The target is the HicA-like toxin from Rogerhendrixvirus.

Target sequence: MTMVRDYERLTKADVPAFDQEALKLLCEMQDAGWRGRVSVRGHAILYAPDGVTTAAFARSSLRGRSGRNARATFERWKRAQRGEGE

Starting antibody Fv, numbered sequentially along each chain: VH: EVKLDETGGGLVQPGRPMKLSCVASGFTNSGNPMNWVRQSPEKGLEWVAQIIAIFDFDETYYSDSVKGRFTISRDDSKSSVYLQMNNLRVEDMGIYYCTGYSNGKIYWGQGTSVTVSS VL: DVVMTQTPLSLPVSLGDQASISCRSSQSNPGDNGNQSLRWYLQKPGQSPKVLIYKVSKRASGVPDRFSGSGSGTDFTLKISRVEAEDLGVYFCSQIRPPSFTFGGGTKLEIK

Predicted complex (target, then binder):
């Protein structure tokens, strides 16, 4: 039943177990052009606009590791936008 | 040094299975997608499958042309990604590349050739 | 599904000529009007594709400045200001609409 809408923004209805911190981060990332889907286990998987940088959110955002890891990935990606090479 | 090495290709009859391997060395970020992409004269470059490690499990995706027949998997202890190809068809033949993302760059292996012929 | 259309399919040139290759996608990625996943590759005979240009216009490390990319939305162009023998091969554009990659059909750059 849970189909992630193709490249549309995820909403609270897509991730009903997310706490406010996870929802805030999700919104910030999607405002910066990240898009994603909900995995079969209910985690959110977001891709940066480059199509290859990813971040995952736990089904319920744990205050600890998973939220900090996704935030750290997003912050690193933002910094790299100025100087990233391939 | 980041490097991807594909092996396991060869000649196979239609309807038979084949398993490809990709050894990934030098990758620094283990959460990024790994993919198989194939190339044939008739269809050019085509994405085949993706695997993403999400916390303690893997999420997998497949193109419609291979869904139900192919399985992508990985083994971190061997730094490897695999493609199990079942019920191979003539239209599956081509060069199969492993791709991965590390430090802001996409890397490609050298490819392994799969020939499907009766 | 996204379709990437490349033109021309074959581009015969003389060494020193300018070459221009066009790539059009059937749709852009949502949230990515800058097309940050738009790449150009060169594949030489017997080799895998190698990235020349990423993010539409940025040259990959080691790629000479005679290669330039441009475009936006759904229309993109790769230019080579003075073709050298090492530039011969097949050029591909690509776009990533996760999880899938979409590739153009290729343009063979060859000596006239």
């Amino acid at each position: 039943m849970t189909m992630v809408r193709d490249y549309e923004r995820l909403t609270k209805a897509d991730v009903p177990a997310f706490d406010q911190e996870a929802l805030k981060l999700l919104c910030e990332m999607q405002d910066a052009g990240w898009r994603g889907r909900v995995s079969v286990r209910g985690h959110a998987i977001l891709y940066a606009p480059d199509g290859v940088t990813t971040a995952a959110f736990a089904r319920s955002s744990l205050r600890g590791r998973s939220g900090r890891n996704a935030r750290a990935t997003f912050e690193r990606w933002k910094r790299a936008q100025r100087g990233e090479g391939e | 040094e980041v490097k991807l090495d594909e092996t396991g290709g060869g000649l196979v009859q239609p309807g038979r299975p084949m398993k490809l391997s990709c050894v990934a060395s030098g990758f620094t970020n283990s959460g990024n997608p790994m993919n198989w992409v194939r190339q044939s004269p008739e269809k050019g470059l085509e994405w085949v499958a993706q695997i993403i490690a999400i916390f303690d499990f893997d999420e997998t995706y497949y193109s419609d042309s291979v869904k139900g027949r192919f399985t992508i998997s990985r083994d971190d202890s061997k730094s490897s990604v695999y493609l199990q190809m079942n019920n191979l068809r003539v239209e599956d033949m081509g060069i199969y590349y492993c791709t991965g993302y590390s430090n802001g760059k996409i890397y490609w292996g050298q490819g392994t050739s799969v020939t499907v012929s009766s | 599904d996204v379709v990437m259309t490349q033109t021309p399919l074959s581009l015969p040139v003389s060494l020193g000529d300018q070459a221009s290759i066009s790539c059009r996608s059937s749709q852009s990625n949502p949230g990515d009007n800058g097309n940050q996943s738009l790449r150009w590759y060169l594949q030489k005979p017997g080799q895998s594709p190698k990235v020349l240009i990423y993010k539409v216009s940025k040259r990959a490390s080691g790629v000479p400045d005679r290669f330039s990319g441009s475009g936006s939305g759904t229309d993109f162009t790769l230019k080579i200001s003075r073709v050298e023998a090492e530039d011969l091969g097949v050029y591909f554009c690509s776009q990533i609409r996760p999880p899938s990659f979409t590739f153009g059909g290729g343009t063979k750059l060859e000596i006239k």

All structures and binding changes here come from computed predictions of each variant's interface, not from measurements.

What happens when heavy-chain p.Asn103Ser is combined with light-chain p.Gly31Ser/p.Pro99Tyr? The original residues only graze the target: Asn103 at Gly85, Gly31 at Gly33 and Arg35, and Pro99 at Tyr7, Arg37 and Tyr47.

The modelled interaction gets much weaker than in the starting design, which remains the reference, the best design so far. Ser103 has no stable contact, Ser31 rests on target Arg35, and Tyr99 meets target Arg37 and Tyr47, hydrogen-bonding to the arginine. Light-chain Pro98 loses target Gly51. The bulky tyrosine may disturb its loop, but no single substitution can be blamed.

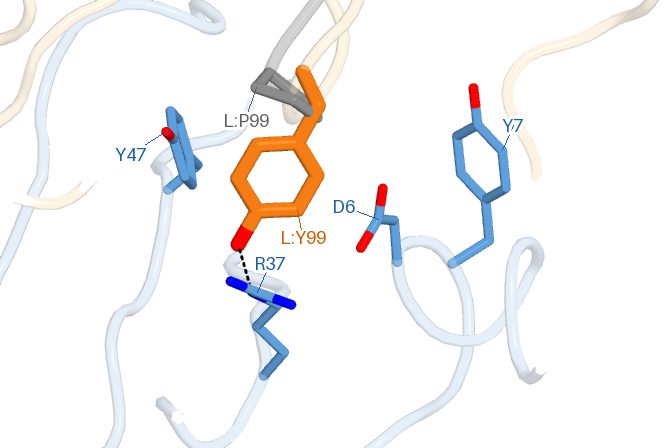
Light-chain p.Pro99Tyr, with the old side chain gray, the new one orange, and target Asp6, Tyr7, Arg37 and Tyr47 blue. The close-ups each come from a single predicted structure, whose polar contacts are dashed; the text goes by what most predictions agree on, which may be fewer bonds.

Light-chain Pro98, in CDR-L3, lies against target Tyr7, Tyr47 and Gly51. What does p.Pro98Gly do?

The predicted effect is neutral, and the reference stays. Glycine only brushes those residues, but neighbouring light-chain Pro99 now settles against both tyrosines, which may compensate for the missing ring.

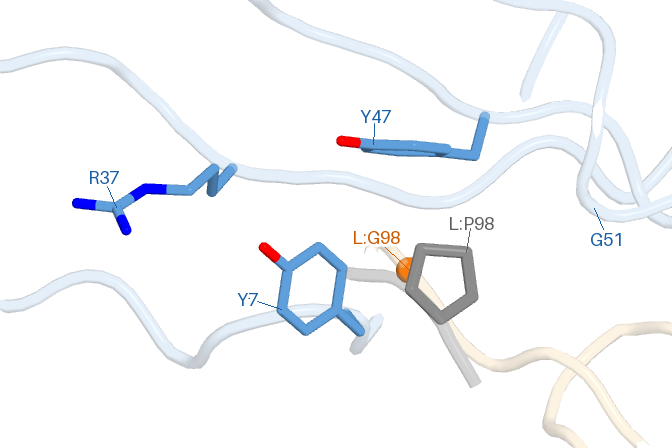
Light-chain p.Pro98Gly with target Tyr7, Arg37, Tyr47 and Gly51.

How does heavy-chain p.Ile54Val fare, given that this CDR-H2 isoleucine touches target His43, Ile45 and Ala56?

Predicted binding is about the same, so isoleucine is kept. Valine, one carbon smaller, holds on to His43 and Ile45 but not Ala56, suggesting that this last contact adds little here.

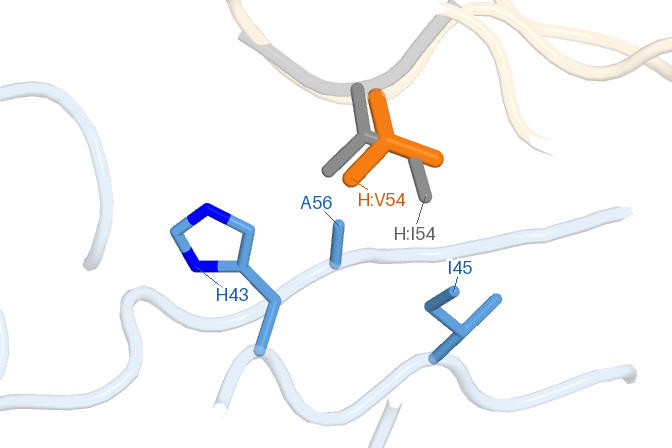
Heavy-chain p.Ile54Val with target His43, Ile45 and Ala56.

In the same loop, heavy-chain Phe57 leans on target Arg41 and His43. What follows from p.Phe57Leu?

The modelled interaction hardly changes, and the substitution is not carried forward. Leucine retains only the Arg41 contact, so an aromatic ring against His43 seems dispensable.

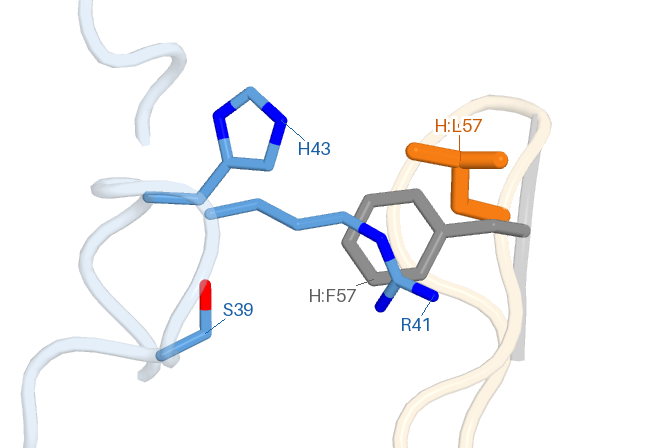
Heavy-chain p.Phe57Leu with target Ser39, Arg41 and His43.

What is the effect of light-chain p.Arg97Lys, where the CDR-L3 arginine rests against target Tyr7?

This mutant is predicted to bind about as tightly as the reference, which stands. Lysine also lies on Tyr7, and heavy-chain Tyr61 gains a hydrogen bond to target Arg37. Either long, positively charged side chain can apparently serve beside the ring.

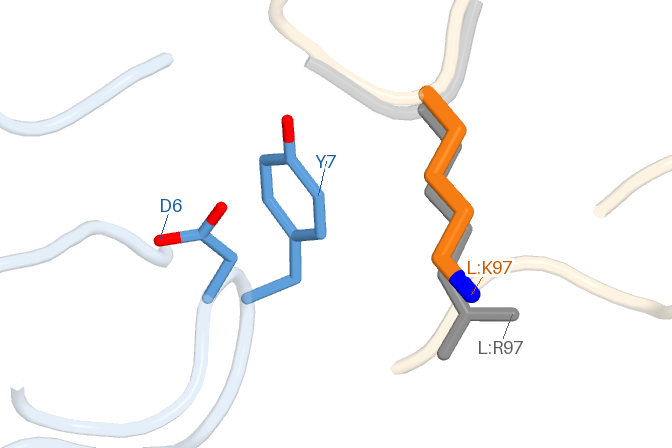
Light-chain p.Arg97Lys with target Asp6 and Tyr7.

Light-chain Arg39, in CDR-L1, forms a salt bridge with target Glu86. How does the complex respond to p.Arg39His?

The substitution is predicted to destabilize the complex and is dropped. Histidine hydrogen-bonds to the backbone of target Asp50 instead, and the pose shifts. Light-chain Asn33 and Lys55 take over contacts with target Pro49 and Asp50 from light-chain Asp32 and Ser37, while heavy-chain Glu59 leaves target Ile45. The shorter, mostly neutral side chain may cost as much through this rearrangement as through the lost bridge.

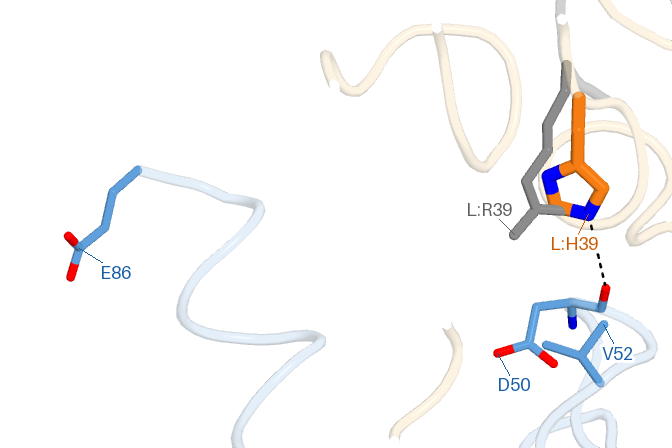
Light-chain p.Arg39His with target Asp50, Val52 and Glu86.

What comes of light-chain p.Ser61Lys, at a CDR-L2 serine whose backbone hydrogen-bonds to that of target Glu86?

Binding is predicted to stay much as it was, and serine remains. Lysine finds no lasting partner, and heavy-chain Glu59 loses target Ile45. The backbone bond to the target's last residue probably contributes little, as chain ends are often mobile.

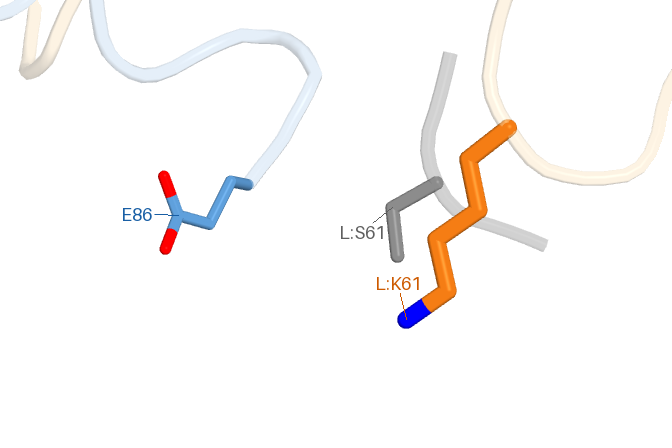
Light-chain p.Ser61Lys with target Glu86.

What if light-chain Pro98, against target Tyr7, Tyr47 and Gly51, undergoes p.Pro98Val?

The predicted effect is negative, so proline stays. Valine touches Tyr47, and its backbone and that of light-chain Ile96 hydrogen-bond to Tyr7, but its packing with Tyr7 and Gly51 is gone. Since glycine is tolerated, the trouble is more likely the fit of a branched side chain than the loss of proline itself.

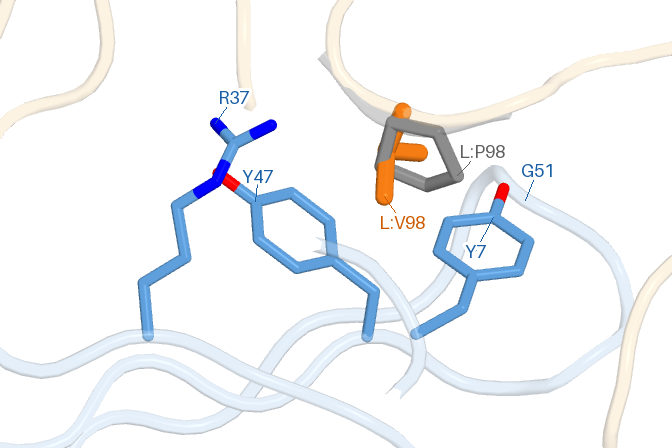
Light-chain p.Pro98Val with target Tyr7, Arg37, Tyr47 and Gly51.

Heavy-chain Pro33, in CDR-H1, sits on target Val52 and Thr54. What does p.Pro33Gln bring?

It is predicted to strengthen binding, and this mutant becomes the reference. Glutamine hydrogen-bonds to the Val52 backbone and to Thr54. Heavy-chain Tyr101 adds packing against target Thr53 and light-chain Arg39 bonds to the target Asp50 backbone, though heavy-chain Phe55 loses target Ala56. Proline cannot donate a hydrogen bond, so the amide probably satisfies polar groups that the ring could only cover.

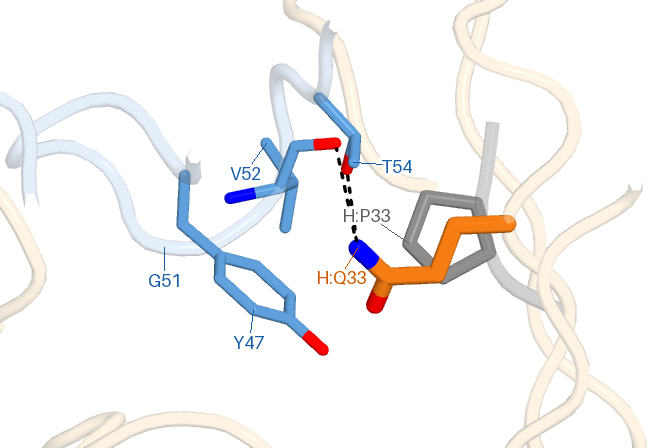
Heavy-chain p.Pro33Gln with target Tyr47, Gly51, Val52 and Thr54.

How does heavy-chain p.Phe55Met perform together with light-chain p.Arg59Tyr/p.Ala60Leu? Phe55, in CDR-H2, contacts target His43 and Ser66, while the two CDR-L2 residues just skim target Glu86.

The modelled interaction gets stronger, and all three substitutions enter the reference. Met55 only grazes target Ser66, and neither Tyr59 nor Leu60 keeps hold of the target. Light-chain Lys55 gains a salt bridge to target Glu84 as light-chain Arg39 loses its bridge to Glu86, and heavy-chain Gln33 bonds to the target Gly51 backbone. A changed grip on the acidic tail may help, but the credit cannot be assigned to any one substitution.

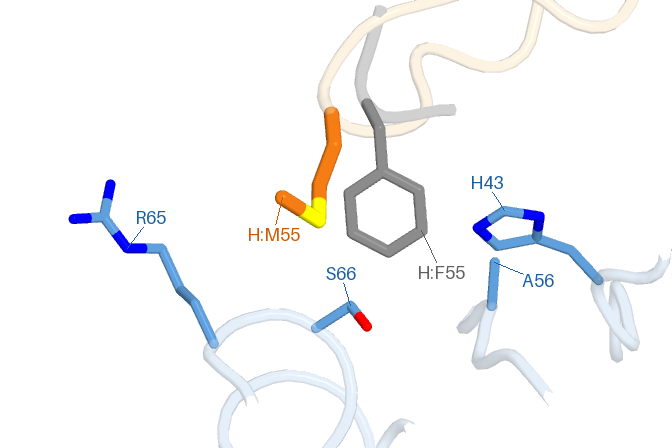
Heavy-chain p.Phe55Met with target His43, Ala56, Arg65 and Ser66.

With heavy-chain Phe57 still against target Arg41 and His43, what results from p.Phe57Ile?

The mutant is predicted to bind more tightly and takes over as the reference. Isoleucine nestles against target His43, Ala56 and Phe57. Heavy-chain Ile54 now reaches target Thr54 and Ala55, and heavy-chain Gln33 trades its bond to target Gly51 for one to Thr54. A hydrophobic side chain branching close to the backbone seems to seat the loop on this strand. Leucine brought no such gain, although it was tried in an earlier reference.

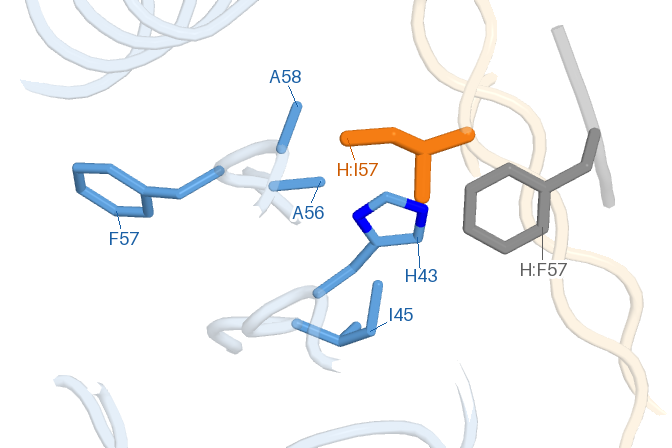
Heavy-chain p.Phe57Ile with target His43, Ile45, Ala56, Phe57 and Ala58, the old binder superimposed on the new pose.

Light-chain Ser37, in CDR-L1, touches target Asp50. Which way does p.Ser37Asp move the prediction?

It is predicted to weaken binding and is set aside. The new aspartate makes only glancing contact with target Pro49 and Asp50, plausibly because the two negative charges repel.

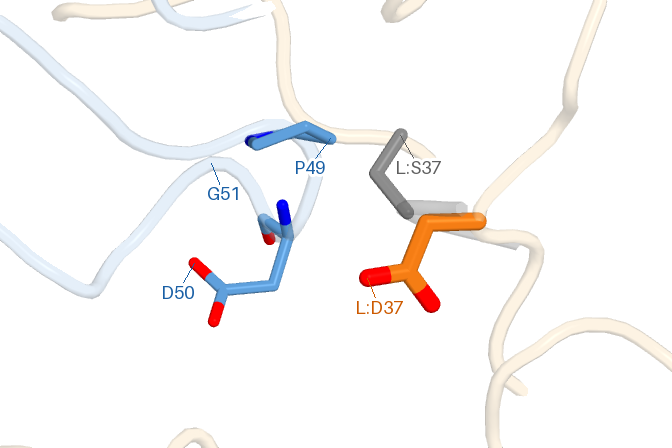
Light-chain p.Ser37Asp with target Pro49, Asp50 and Gly51.

What happens with light-chain p.Pro30Met, which replaces a CDR-L1 proline lying on target Tyr7?

The predicted effect is strongly negative, and the reference holds. Methionine has no settled contact, and the antibody shifts on the target. Heavy-chain Gln33 loses its bond to the target Val52 backbone, and heavy-chain Gln50 and Ile52 both let go of target Tyr47. New contacts, such as light-chain Asp32 with target Glu8, do not make up for this. The rigid proline may shape the loop in a way that positions both chains.

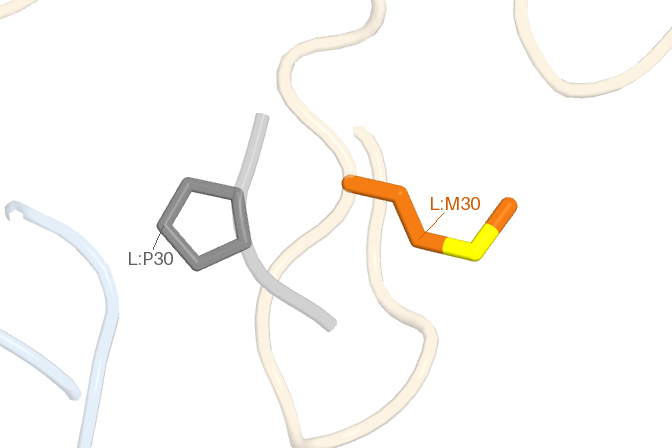
Light-chain p.Pro30Met, with the old binder superimposed on the new pose.

Heavy-chain Ile57 contacts target His43, Ala56 and Phe57. How does p.Ile57Thr compare?

This mutant is predicted to bind far more weakly, so isoleucine stays. Threonine touches only target Arg41. Heavy-chain Ile54 slides from target Thr54 and Ala55 back to His43 and Ile45, and heavy-chain Met55 loses target Arg65. Threonine branches like isoleucine but is smaller and polar, which suggests that branching is not enough without hydrophobic bulk.

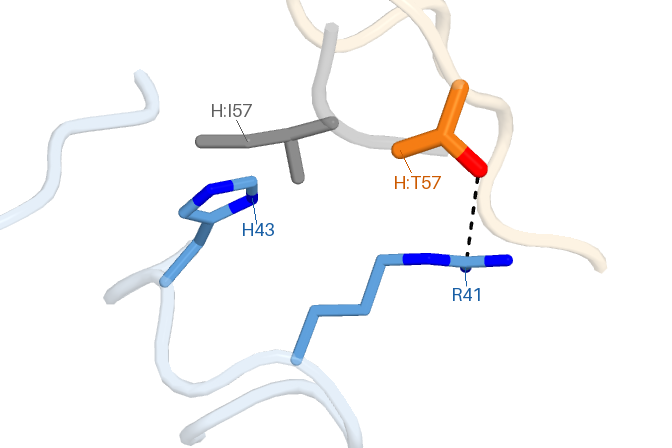
Heavy-chain p.Ile57Thr with target Arg41 and His43, the old binder superimposed on the new pose.

What does light-chain p.Ile96Thr do at a CDR-L3 position that abuts target Gly51?

The modelled interaction gets weaker, and the substitution is not kept. Threonine still meets Gly51, and light-chain Phe101 even gains target Val52, so the contacts do not explain the result. Placing a hydroxyl in a nonpolar spot is one possible cost.

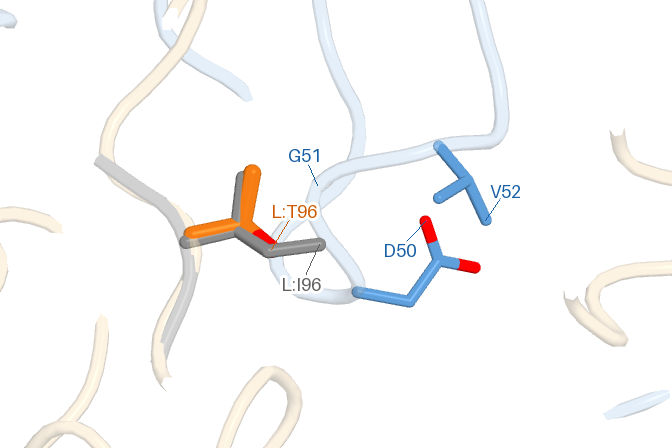
Light-chain p.Ile96Thr with target Asp50, Gly51 and Val52.

Heavy-chain Tyr101, in CDR-H3, covers target Val52 and Thr53 and hydrogen-bonds to the Thr54 backbone. What follows from p.Tyr101Leu?

It is predicted to destabilize the complex greatly, leaving the reference in place. Leucine keeps only Val52. Without the ring and hydroxyl, it presumably can neither span this stretch nor bond to its backbone.

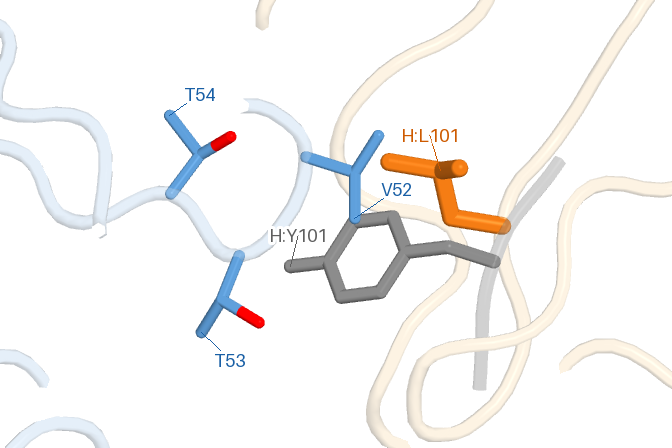
Heavy-chain p.Tyr101Leu with target Val52, Thr53 and Thr54.

What is the outcome of heavy-chain p.Met55Asp/p.Tyr101Val with light-chain p.Asn29Phe? In the reference, Met55 lies along target Arg65, Ser66 and Asn69, Tyr101 engages target Val52 through Thr54, and Asn29, in CDR-L1, touches target Tyr7.

The combination is predicted to weaken binding sharply and is discarded. Asp55 hydrogen-bonds with target Arg65 and Ser66, Phe29 stays on Tyr7, and Val101 retains only Val52. Heavy-chain Ile52, Ile54 and Ile57 lose target Tyr47, Thr54 and Ala56, respectively. Given the leucine mutant, losing the tyrosine is a likely cause, although the three effects are not separated.

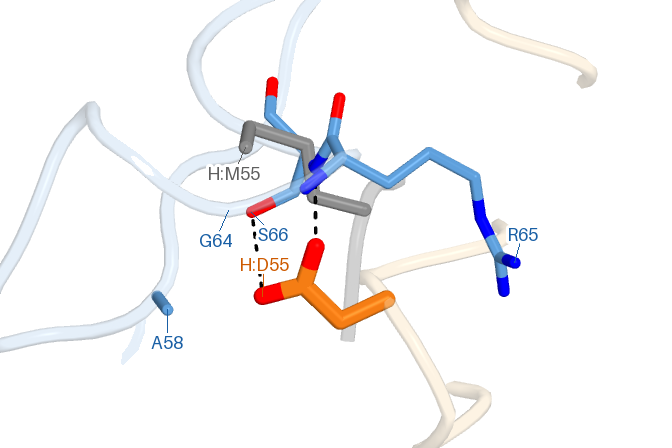
Heavy-chain p.Met55Asp with target Ala58, Gly64, Arg65 and Ser66, the old binder superimposed on the new pose.

The best design overall carries heavy-chain p.Pro33Gln/p.Phe55Met/p.Phe57Ile and light-chain p.Arg59Tyr/p.Ala60Leu. It is predicted to bind far more tightly than the starting antibody, and its interface is modelled with confidence.

Final sequence: VH: EVKLDETGGGLVQPGRPMKLSCVASGFTNSGNQMNWVRQSPEKGLEWVAQIIAIMDIDETYYSDSVKGRFTISRDDSKSSVYLQMNNLRVEDMGIYYCTGYSNGKIYWGQGTSVTVSS VL: DVVMTQTPLSLPVSLGDQASISCRSSQSNPGDNGNQSLRWYLQKPGQSPKVLIYKVSKYLSGVPDRFSGSGSGTDFTLKISRVEAEDLGVYFCSQIRPPSFTFGGGTKLEIK

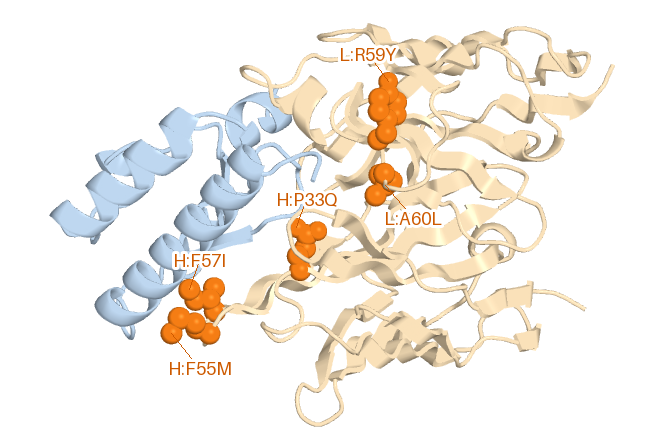
The whole final complex, with the target pale blue, the antibody pale orange and the side chains that differ from the start as orange spheres.

The predictions favor a binder that follows the target from Pro49 to Phe57, pairing hydrogen bonds with hydrophobic packing. On the heavy chain, that means glutamine at 33 and tyrosine at 101 to engage target Val52 through Thr54, and isoleucine at 57 against target His43, Ala56 and Phe57. Heavy-chain Ile54 adds nonpolar contact nearby, while heavy-chain Gln50 and Ile52, never varied, hold target Tyr47.

On the light chain, the predictions favor proline at 30 against target Tyr7, isoleucine at 96 against target Gly51, a small neutral residue at 37 beside target Asp50, and arginine over histidine at 39. Light-chain positions 61 and 97 accept lysine, and 98 accepts glycine. The changes to avoid are a smaller aliphatic residue at heavy-chain 101, polar threonine at heavy-chain 57 or light-chain 96, a negative charge next to target Asp50, flexible methionine at light-chain 30 and branched valine at light-chain 98.